# Tuning a nanobody against a PSMD12/CSN4-like protein

The target is the PSMD12/CSN4-like N-terminal domain-containing protein from Aegilops tauschii.

Target sequence, possibly a single domain: VVVIREKVAELYESEQQWLRAAQMLSGIDLDSGIRMLDDTNKLSKCVQIARLYLEDDDDVVNAEAFINKASFLVTNSNREILNLQYKVCYARILDLKRKFLEAAL

Starting nanobody, numbered sequentially along the chain: QVQLVESGGGLVQTGGSLRLSCAASGRTSIILGMGWFRQAPGKEREFVSSIYFRNGNTFYANSVKGRFTISRDNAKNTVYLQMNSLKAEDTAVYYCAAIVMYTRRPYYPTNYLYWGQGTQVTVSS

Predicted complex (target, then binder):
Amino acid sequence: VVVIREKVAELYESEQQWLRAAQMLSGIDLDSGIRMLDDTNKLSKCVQIARLYLEDDDDVVNAEAFINKASFLVTNSNREILNLQYKVCYARILDLKRKFLEAAL
Amino acid sequence: QVQLVESGGGLVQTGGSLRLSCAASGRTSIILGMGWFRQAPGKEREFVSSIYFRNGNTFYANSVKGRFTISRDNAKNTVYLQMNSLKAEDTAVYYCAAIVMYTRRPYYPTNYLYWGQGTQVTVSS
């Protein structure tokens, strides 16, 4: 199930259907199920999902949900590139929230 | 871990040309692309141009299309901004920036993790 969802999400991304890719990956149960992912794989999936939600329609609510899950993993991560990509997604989310607040004013 | 150093700024008359350079050093293997932003006094930093290294795709702000050209020297982790037909409106501090995650929206500054210190470009009549 996880492998199939990953492959379908890759196909959607190659066809520039980022929302559909994000939705496919979001169905993966990161904390339970038949296969438990290690913390590095969980971090990678959370960042990937957040990036995809931010690409097509700036879905801040869904992107933030996955960045919040990643925040528990990033403090112990030795994977520099994943940690940096987490920081970029986090900064992007904060910027979008600021712009939403400014638009309501 | 990554340092970006701009050069090539200066004073030029309208209609003139300048070429900016940005050299990346340190852990450059994580950089997927580089771009240029500019900031005039009292204004927000605005996107100018960017290039992704793997596919060579380039992006330009509408205000500079046809006048500015971004390019890359693969051997040196260096990008250039050729600025032609300069106008007074182009006066700003120009910042080089590097991106570590692909995005179709390279025009947002928050997508760039590393930044240079900037180089002044002044266009006078």
């Amino acid at each position: 199930v996880v492998v199939i969802r990953e492959k379908v999400a890759e196909l959607y991304e190659s066809e520039q259907q980022w929302l559909r890719a994000a939705q496919m990956l979001s169905g993966i149960d990161l904390d339970s199920g038949i296969r438990m992912l290690d913390d590095t794989n969980k971090l990678s999936k959370c960042v990937q999902i957040a990036r995809l939600y931010l690409e097509d329609d700036d879905d801040v609510v869904n992107a933030e949900a996955f960045i919040n899950k990643a925040s528990f993993l990033v403090t112990n991560s030795n994977r520099e590139i994943l940690n940096l990509q987490y920081k970029v997604c986090y900064a992007r989310i904060l910027d979008l929230k600021r712009k939403f607040l400014e638009a309501a004013l | 871990q990554v340092q970006l150093v701009e050069s090539g700024g200066g004073l030029v008359q309208t209609g003139g040309s300048l070429r900016l350079s940005c050299a990346a050093s340190g852990r450059t293997s994580i950089i997927l692309g580089m771009g240029w932003f500019r900031q005039a006094p009292g204004k927000e930093r605005e996107f100018v141009s960017s290039i992704y290294f793997r596919n060579g795709n380039t992006f330009y702000a509408n205000s500079v299309k046809g006048r500015f050209t971004i390019s890359r020297d693969n051997a040196k982790n260096t990008v250039y901004l050729q600025m032609n037909s300069l106008k007074a409106e182009d006066t700003a501090v120009y910042y080089c920036a590097a991106i570590v995650m692909y995005t179709r929206r390279p025009y947002y500054p928050t997508n760039y993790l590393y930044w240079g210190q900037g180089t002044q470009v002044t266009v006078s009549s």

All structures and binding outcomes here are computational predictions, and none has been measured.

## 1. What happens when leucine replaces a CDR3 tyrosine?

Tyr102Leu ranks about level with the starting design, which remains the running best. Either side chain only grazes the target's Arg51 and Glu55, suggesting that the ring contributes little. Elsewhere, the binder's Arg27 stops packing against target Glu80, at no evident cost.

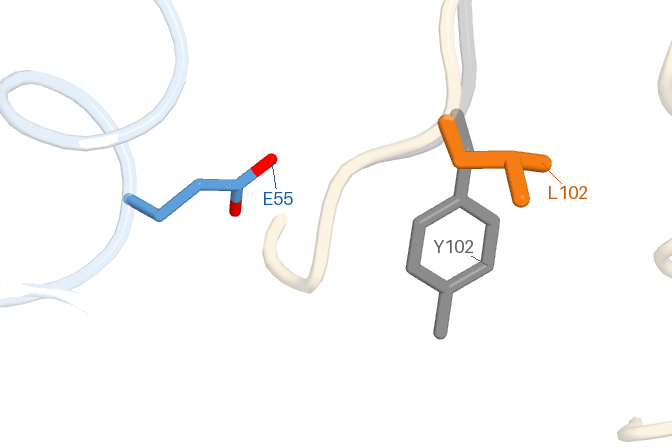
Tyr102Leu near target Glu55, with the old side chain in gray, the new one in orange and the target residue in blue. Here and below, any dashes link polar atoms that lie close in one sampled model; some don't hold up in repeat predictions, and the text doesn't count them.

## 2. How do a lysine and a tryptophan fare in CDR3?

Arg104Lys + Asn111Trp is predicted to bind far more tightly and becomes the running best. Asn111 only brushes the target's Val88 and Arg92, whereas Trp111 rests against both and reaches Leu54. The binder's Thr110 also gains a hydrogen bond to Arg92.

Lys104 gives up arginine's salt bridge to target Asp56, but keeps its contact with Trp18 and its backbone hydrogen bond to Glu55, and adds packing against Gln16. Covering a nonpolar patch with the large indole ring plausibly explains the gain, though neither mutation is tested alone.

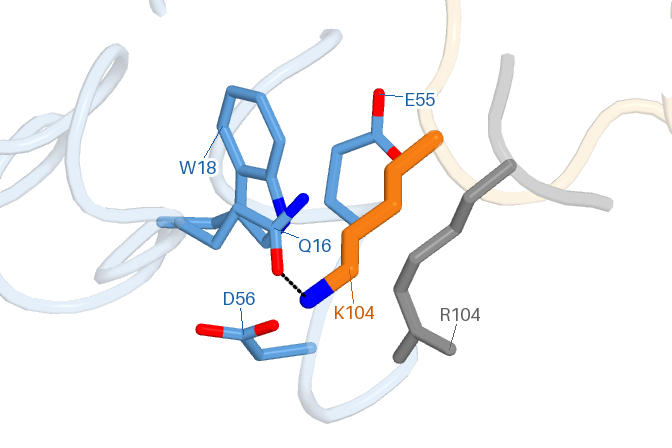
Arg104Lys with target Gln16, Trp18, Glu55 and Asp56.

## 3. What if an arginine moves along the loop?

Arg105Asn + Tyr108Arg is a poorer predicted binder and is dropped. Asn105 hydrogen-bonds to target Glu55 but loses the salt bridge to Asp58. Arg108 finds its own with Asp57, yet places a positive charge beside the target's Arg92, which also loses its packing with the binder's Trp111. The new ion pair may not repay these costs.

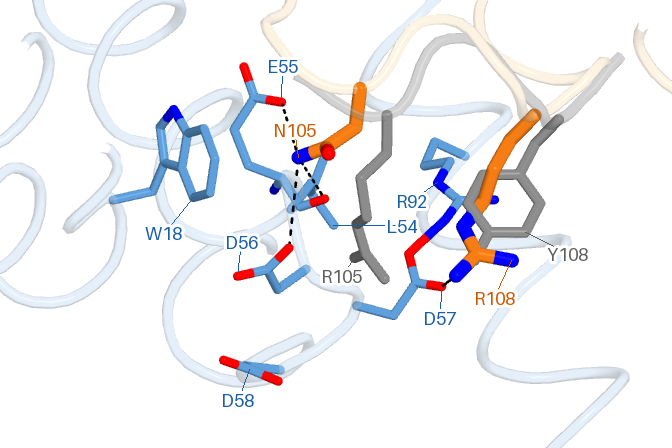
Arg105Asn + Tyr108Arg with target Trp18, Leu54 through Asp58, and Arg92.

## 4. What do two new rings and an amide do?

Arg27Tyr + Val100Asn + Leu113Phe ranks lower than the running best. In CDR1, Tyr27 cannot replace arginine's salt bridge to target Glu80. Asn100 keeps the backbone hydrogen bond to Gln85, while Phe113 packs against only Leu84, where leucine also meets Val88. The binder's Thr110 loses its hydrogen bond to Arg92 as well, so several losses could share the blame.

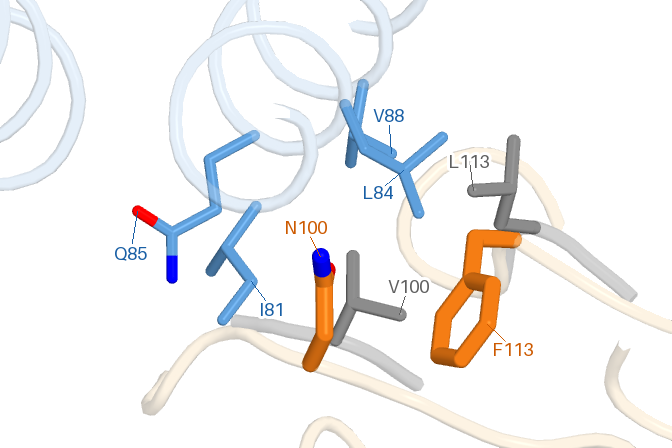
Val100Asn + Leu113Phe with target Ile81, Leu84, Gln85 and Val88.

## 5. What if positions 105 and 108 become more hydrophobic?

Arg105Leu + Tyr108Trp is strongly disfavored by the calculation, which cannot place the variant reliably. In the running best, Arg105 pairs with target Asp58 and hydrogen-bonds to the backbone of Leu54 and Glu55, while Tyr108 lies against target Arg92. A leucine side chain can make none of those polar bonds, but the bulkier tryptophan may also be responsible.

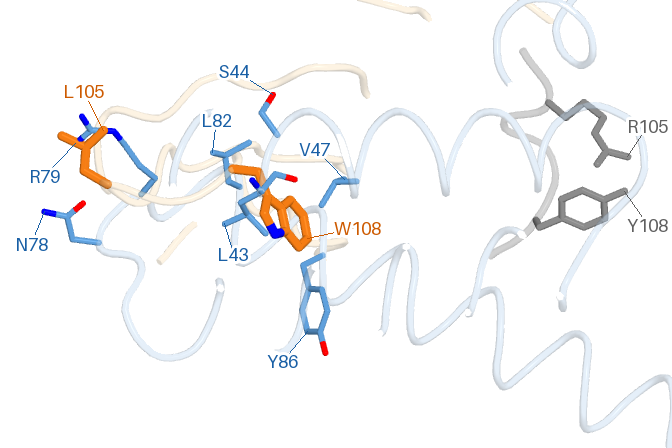
Arg105Leu + Tyr108Trp laid onto the earlier design's pose, with target Leu43, Ser44, Val47, Asn78, Arg79, Leu82 and Tyr86.

## 6. Does one carbon matter in CDR1?

Ile30Val leaves predicted binding about the same and is not kept. Ile30 skims the target's Ile81 and Leu84. After the mutation, the binder's Val30 and Val100 both settle against Leu84, so extra contacts need not lift a design's rank.

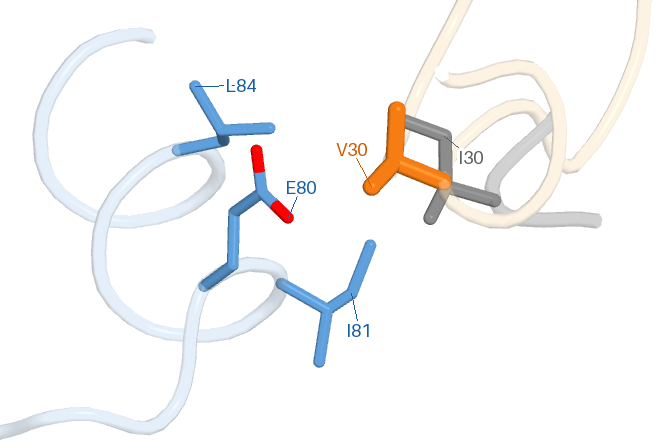
Ile30Val with target Glu80, Ile81 and Leu84.

## 7. What comes of reshuffling rings and leucines late in CDR3?

Trp111Leu + Leu113Tyr + Tyr114Leu is predicted to bind more weakly and is set aside. Leu111 still meets the target's Val88 and Arg92 but falls short of Leu54. Tyr113 loses its packing with Val88, and Leu114 has no lasting contact.

The binder's Thr110 trades its hydrogen bond to Arg92 for packing against Ala91, and its Val100 gains Leu84. Thinner coverage of Leu54 and Val88 is a reasonable, unproven explanation.

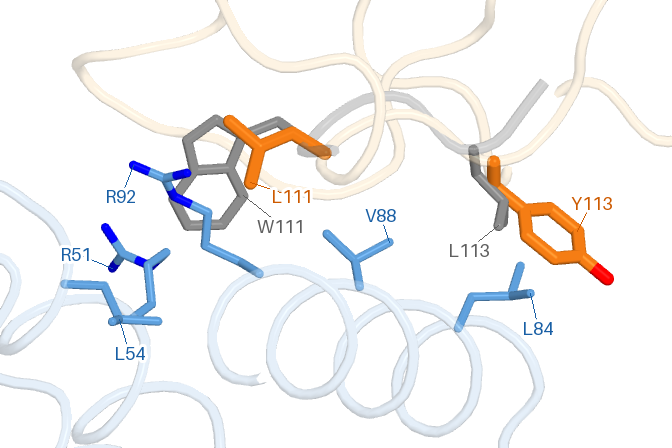
Trp111Leu + Leu113Tyr with target Arg51, Leu54, Leu84, Val88 and Arg92.

## 8. How does glutamine do at position 102?

Tyr102Gln makes no real difference to the ranking, and the running best stands. Like tyrosine and leucine, glutamine hardly engages the target's Arg51 and Glu55. With aromatic, aliphatic and polar residues faring alike, this side chain appears to do little at the interface.

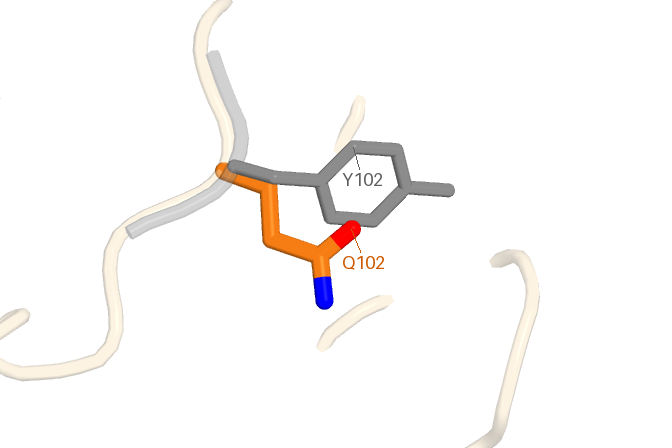
Tyr102Gln, with no target residue near enough to draw.

## 9. What do smaller, hydroxyl-bearing side chains change?

Ile30Thr + Ile31Thr + Thr110Ser is a better predicted binder and is carried forward. Thr30 nestles against the target's Glu80, Ile81 and Leu84, where isoleucine makes only glancing contact. Position 31 has no stable contact before or after, and Ser110 preserves threonine's hydrogen bond to target Arg92 and its packing with Arg92 and Asp95.

The binder's Val100 also gains packing against Leu84 and Gln85. A slimmer CDR1 may let the nanobody sit more snugly on this helix, though no single mutation can be credited.

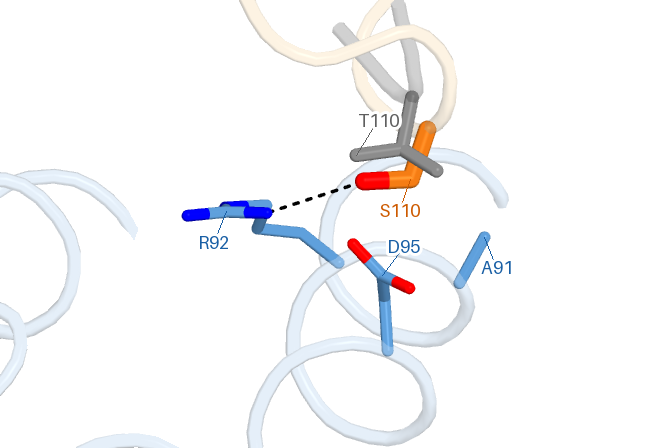
Thr110Ser with target Ala91, Arg92 and Asp95.

## 10. What does arginine do at position 100?

Val100Arg ranks far lower than the new running best and yields no dependable binding pose. Valine fits against the target's Leu84, Gln85 and Val88, with its backbone hydrogen-bonded to Gln85. A long, charged side chain probably cannot be housed in this close, largely nonpolar spot.

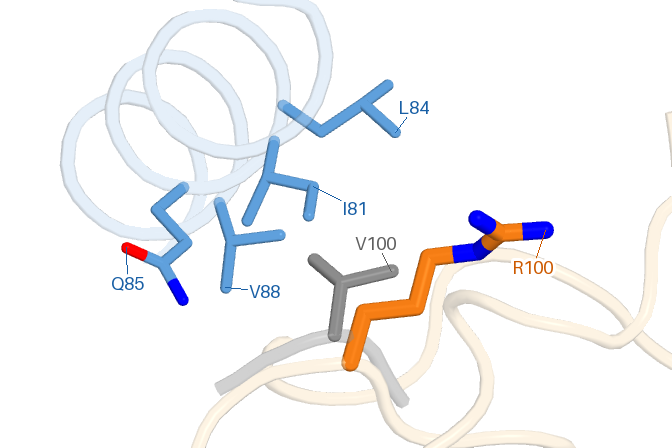
Val100Arg with target Ile81, Leu84, Gln85 and Val88.

## 11. Does a glycine in CDR2 make a difference?

Asn55Gly is predicted to bind about as well as the running best and is not adopted. The binder's residue 55 makes no consistent target contact in either form, which fits the result. Its Ser110 picks up a hydrogen bond to target Asp95 without apparent benefit.

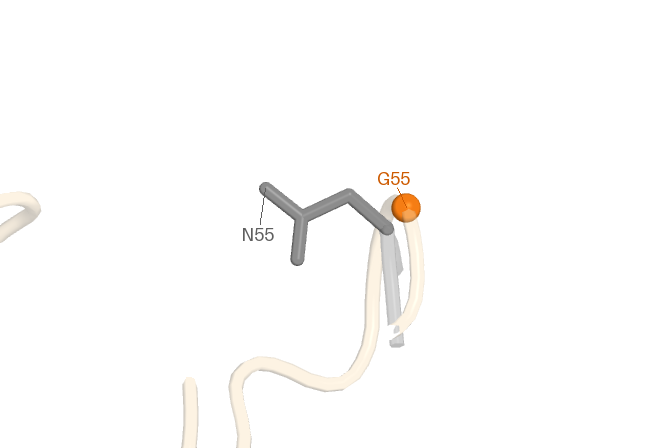
Asn55Gly, with no target residue within drawing range.

## 12. What if asparagine takes position 114?

Tyr114Asn is favored by the calculation and becomes the running best. Tyrosine only grazes target Leu84, and asparagine has no steady partner, so local contacts do not explain the gain.

The effect may be indirect. The binder's Arg105 gains packing against target Glu55 and a hydrogen bond to the Asp56 backbone. Its Thr103 exchanges a hydrogen bond to Glu55 for packing against Arg51, and its Ser110 eases off Asp95.

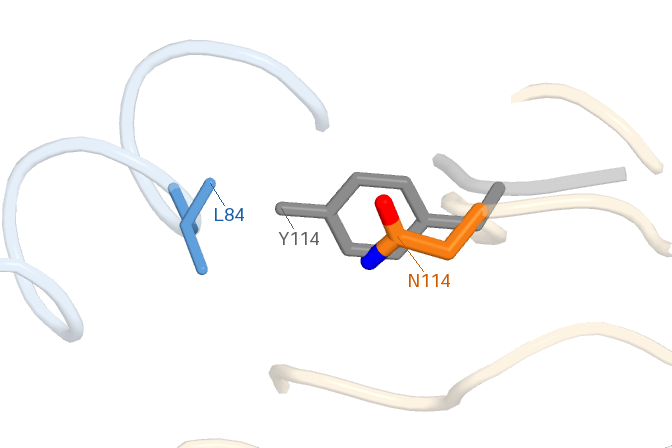
Tyr114Asn with target Leu84.

## 13. How does tryptophan at 108 fare alone?

Tyr108Trp is predicted to bind far worse, so tyrosine stays. Tyr108 lies against target Arg92, but Trp108 scarcely touches it, and the binder's pose shifts. The larger ring seems not to fit the same arrangement. This mutation could therefore have contributed to the drop in trial 5.

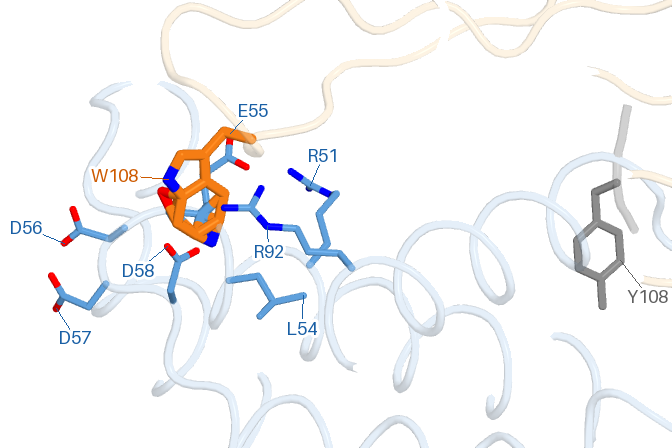
Tyr108Trp, with the old binder laid onto the new pose, beside target Arg51, Leu54 through Asp58, and Arg92.

## 14. What do serine, methionine and lysine bring to CDR3?

Val100Ser + Tyr102Met + Arg105Lys ranks lower and is discarded. Ser100 retains the backbone hydrogen bond to target Gln85 but none of valine's packing. Met102 adds a backbone hydrogen bond to Arg51. Lys105 pairs with Asp57 instead of Asp58 and loses the bond to the Asp56 backbone.

The binder's Met101 and Leu113 also lose packing with Cys89 and Leu84, respectively. Both a looser nonpolar fit and lysine's more limited hydrogen bonding may matter.

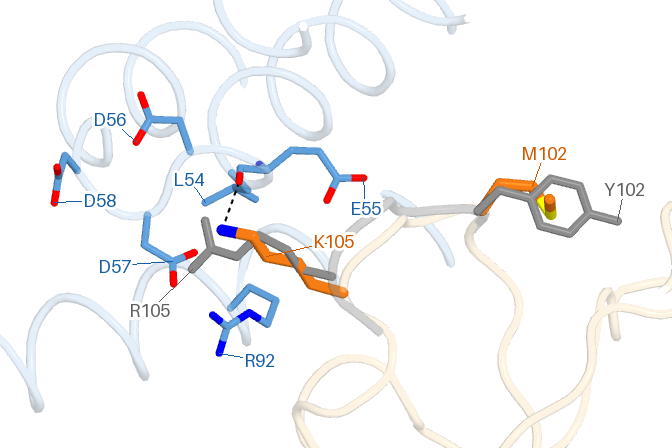
Tyr102Met + Arg105Lys with target Leu54 through Asp58, and Arg92.

## 15. What is the effect of proline at 105?

Arg105Pro is a far poorer predicted binder than the running best. Arginine's salt bridge to target Asp58 and its hydrogen bonds to the Glu55 and Asp56 backbones disappear, leaving a faint contact with Glu55. This suggests that Arg105 anchors the binder to the acidic stretch, although proline may also distort CDR3.

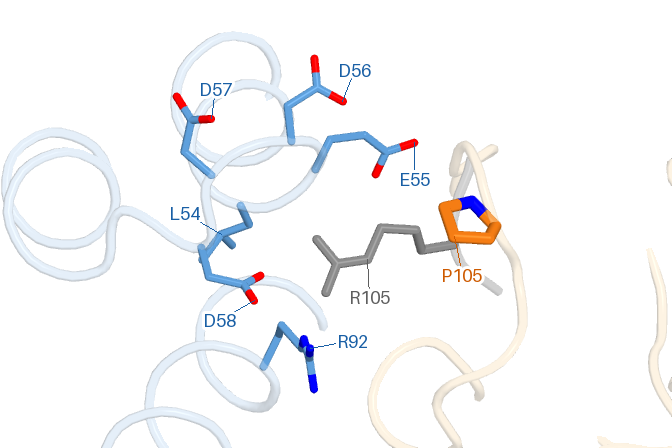
Arg105Pro with target Leu54 through Asp58, and Arg92.

## 16. What happens when position 112 is trimmed to alanine?

Tyr112Ala is predicted to bind much more weakly and is not kept. Tyr112 only brushes target Val88, and losing that touch hardly explains so large a drop. However, the binder's Ser110 also comes away from Ala91 and Arg92, and its Thr103 swaps Arg51 packing for a hydrogen bond to Glu55. The ring may help hold CDR3 in shape.

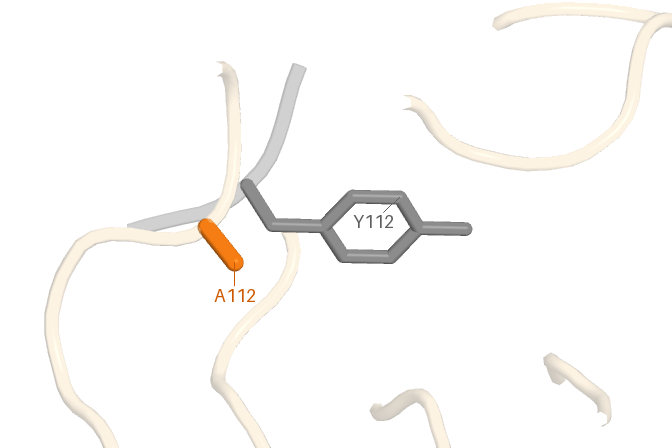
Tyr112Ala, with no target residue close enough to show.

## The overall best design

The design from trial 12 is the overall best, carrying Ile30Thr + Ile31Thr + Arg104Lys + Thr110Ser + Asn111Trp + Tyr114Asn. It is predicted to bind far better than the starting nanobody, with moderate confidence in the modelled interface.

Final sequence: QVQLVESGGGLVQTGGSLRLSCAASGRTSTTLGMGWFRQAPGKEREFVSSIYFRNGNTFYANSVKGRFTISRDNAKNTVYLQMNSLKAEDTAVYYCAAIVMYTKRPYYPSWYLNWGQGTQVTVSS

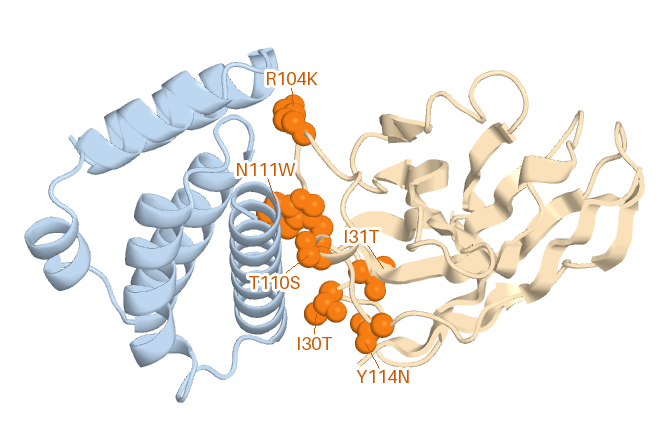
The final complex, with the target in pale blue, the binder in pale orange and the mutated side chains as orange spheres.

## What this target wants from a binder

The predictions favor a CDR3 that covers the target's helical surface around Leu54, Leu84, Val88 and Cys89 with nonpolar side chains: compact Val100, flexible Met101, broad Trp111 and aliphatic Leu113. Beside them, the binder's Tyr108 and small Ser110 rest against target Arg92.

Around that patch, they favor positive charges facing acidic residues, with binder Arg105 at target Asp58, Lys104 at Glu55 and Trp18, and Arg27 at Glu80. Threonine at binder position 30 belongs to a favored combination, and asparagine is preferred to tyrosine at 114. Binder positions 55 and 102 tolerate the single mutations tried.

The calculations argue against arginine at 100, proline at 105, tryptophan at 108 and alanine at 112. Every variant that replaces Val100 or Arg105 ranks lower, so both are best left in place, along with Tyr112, however little of the target it touches.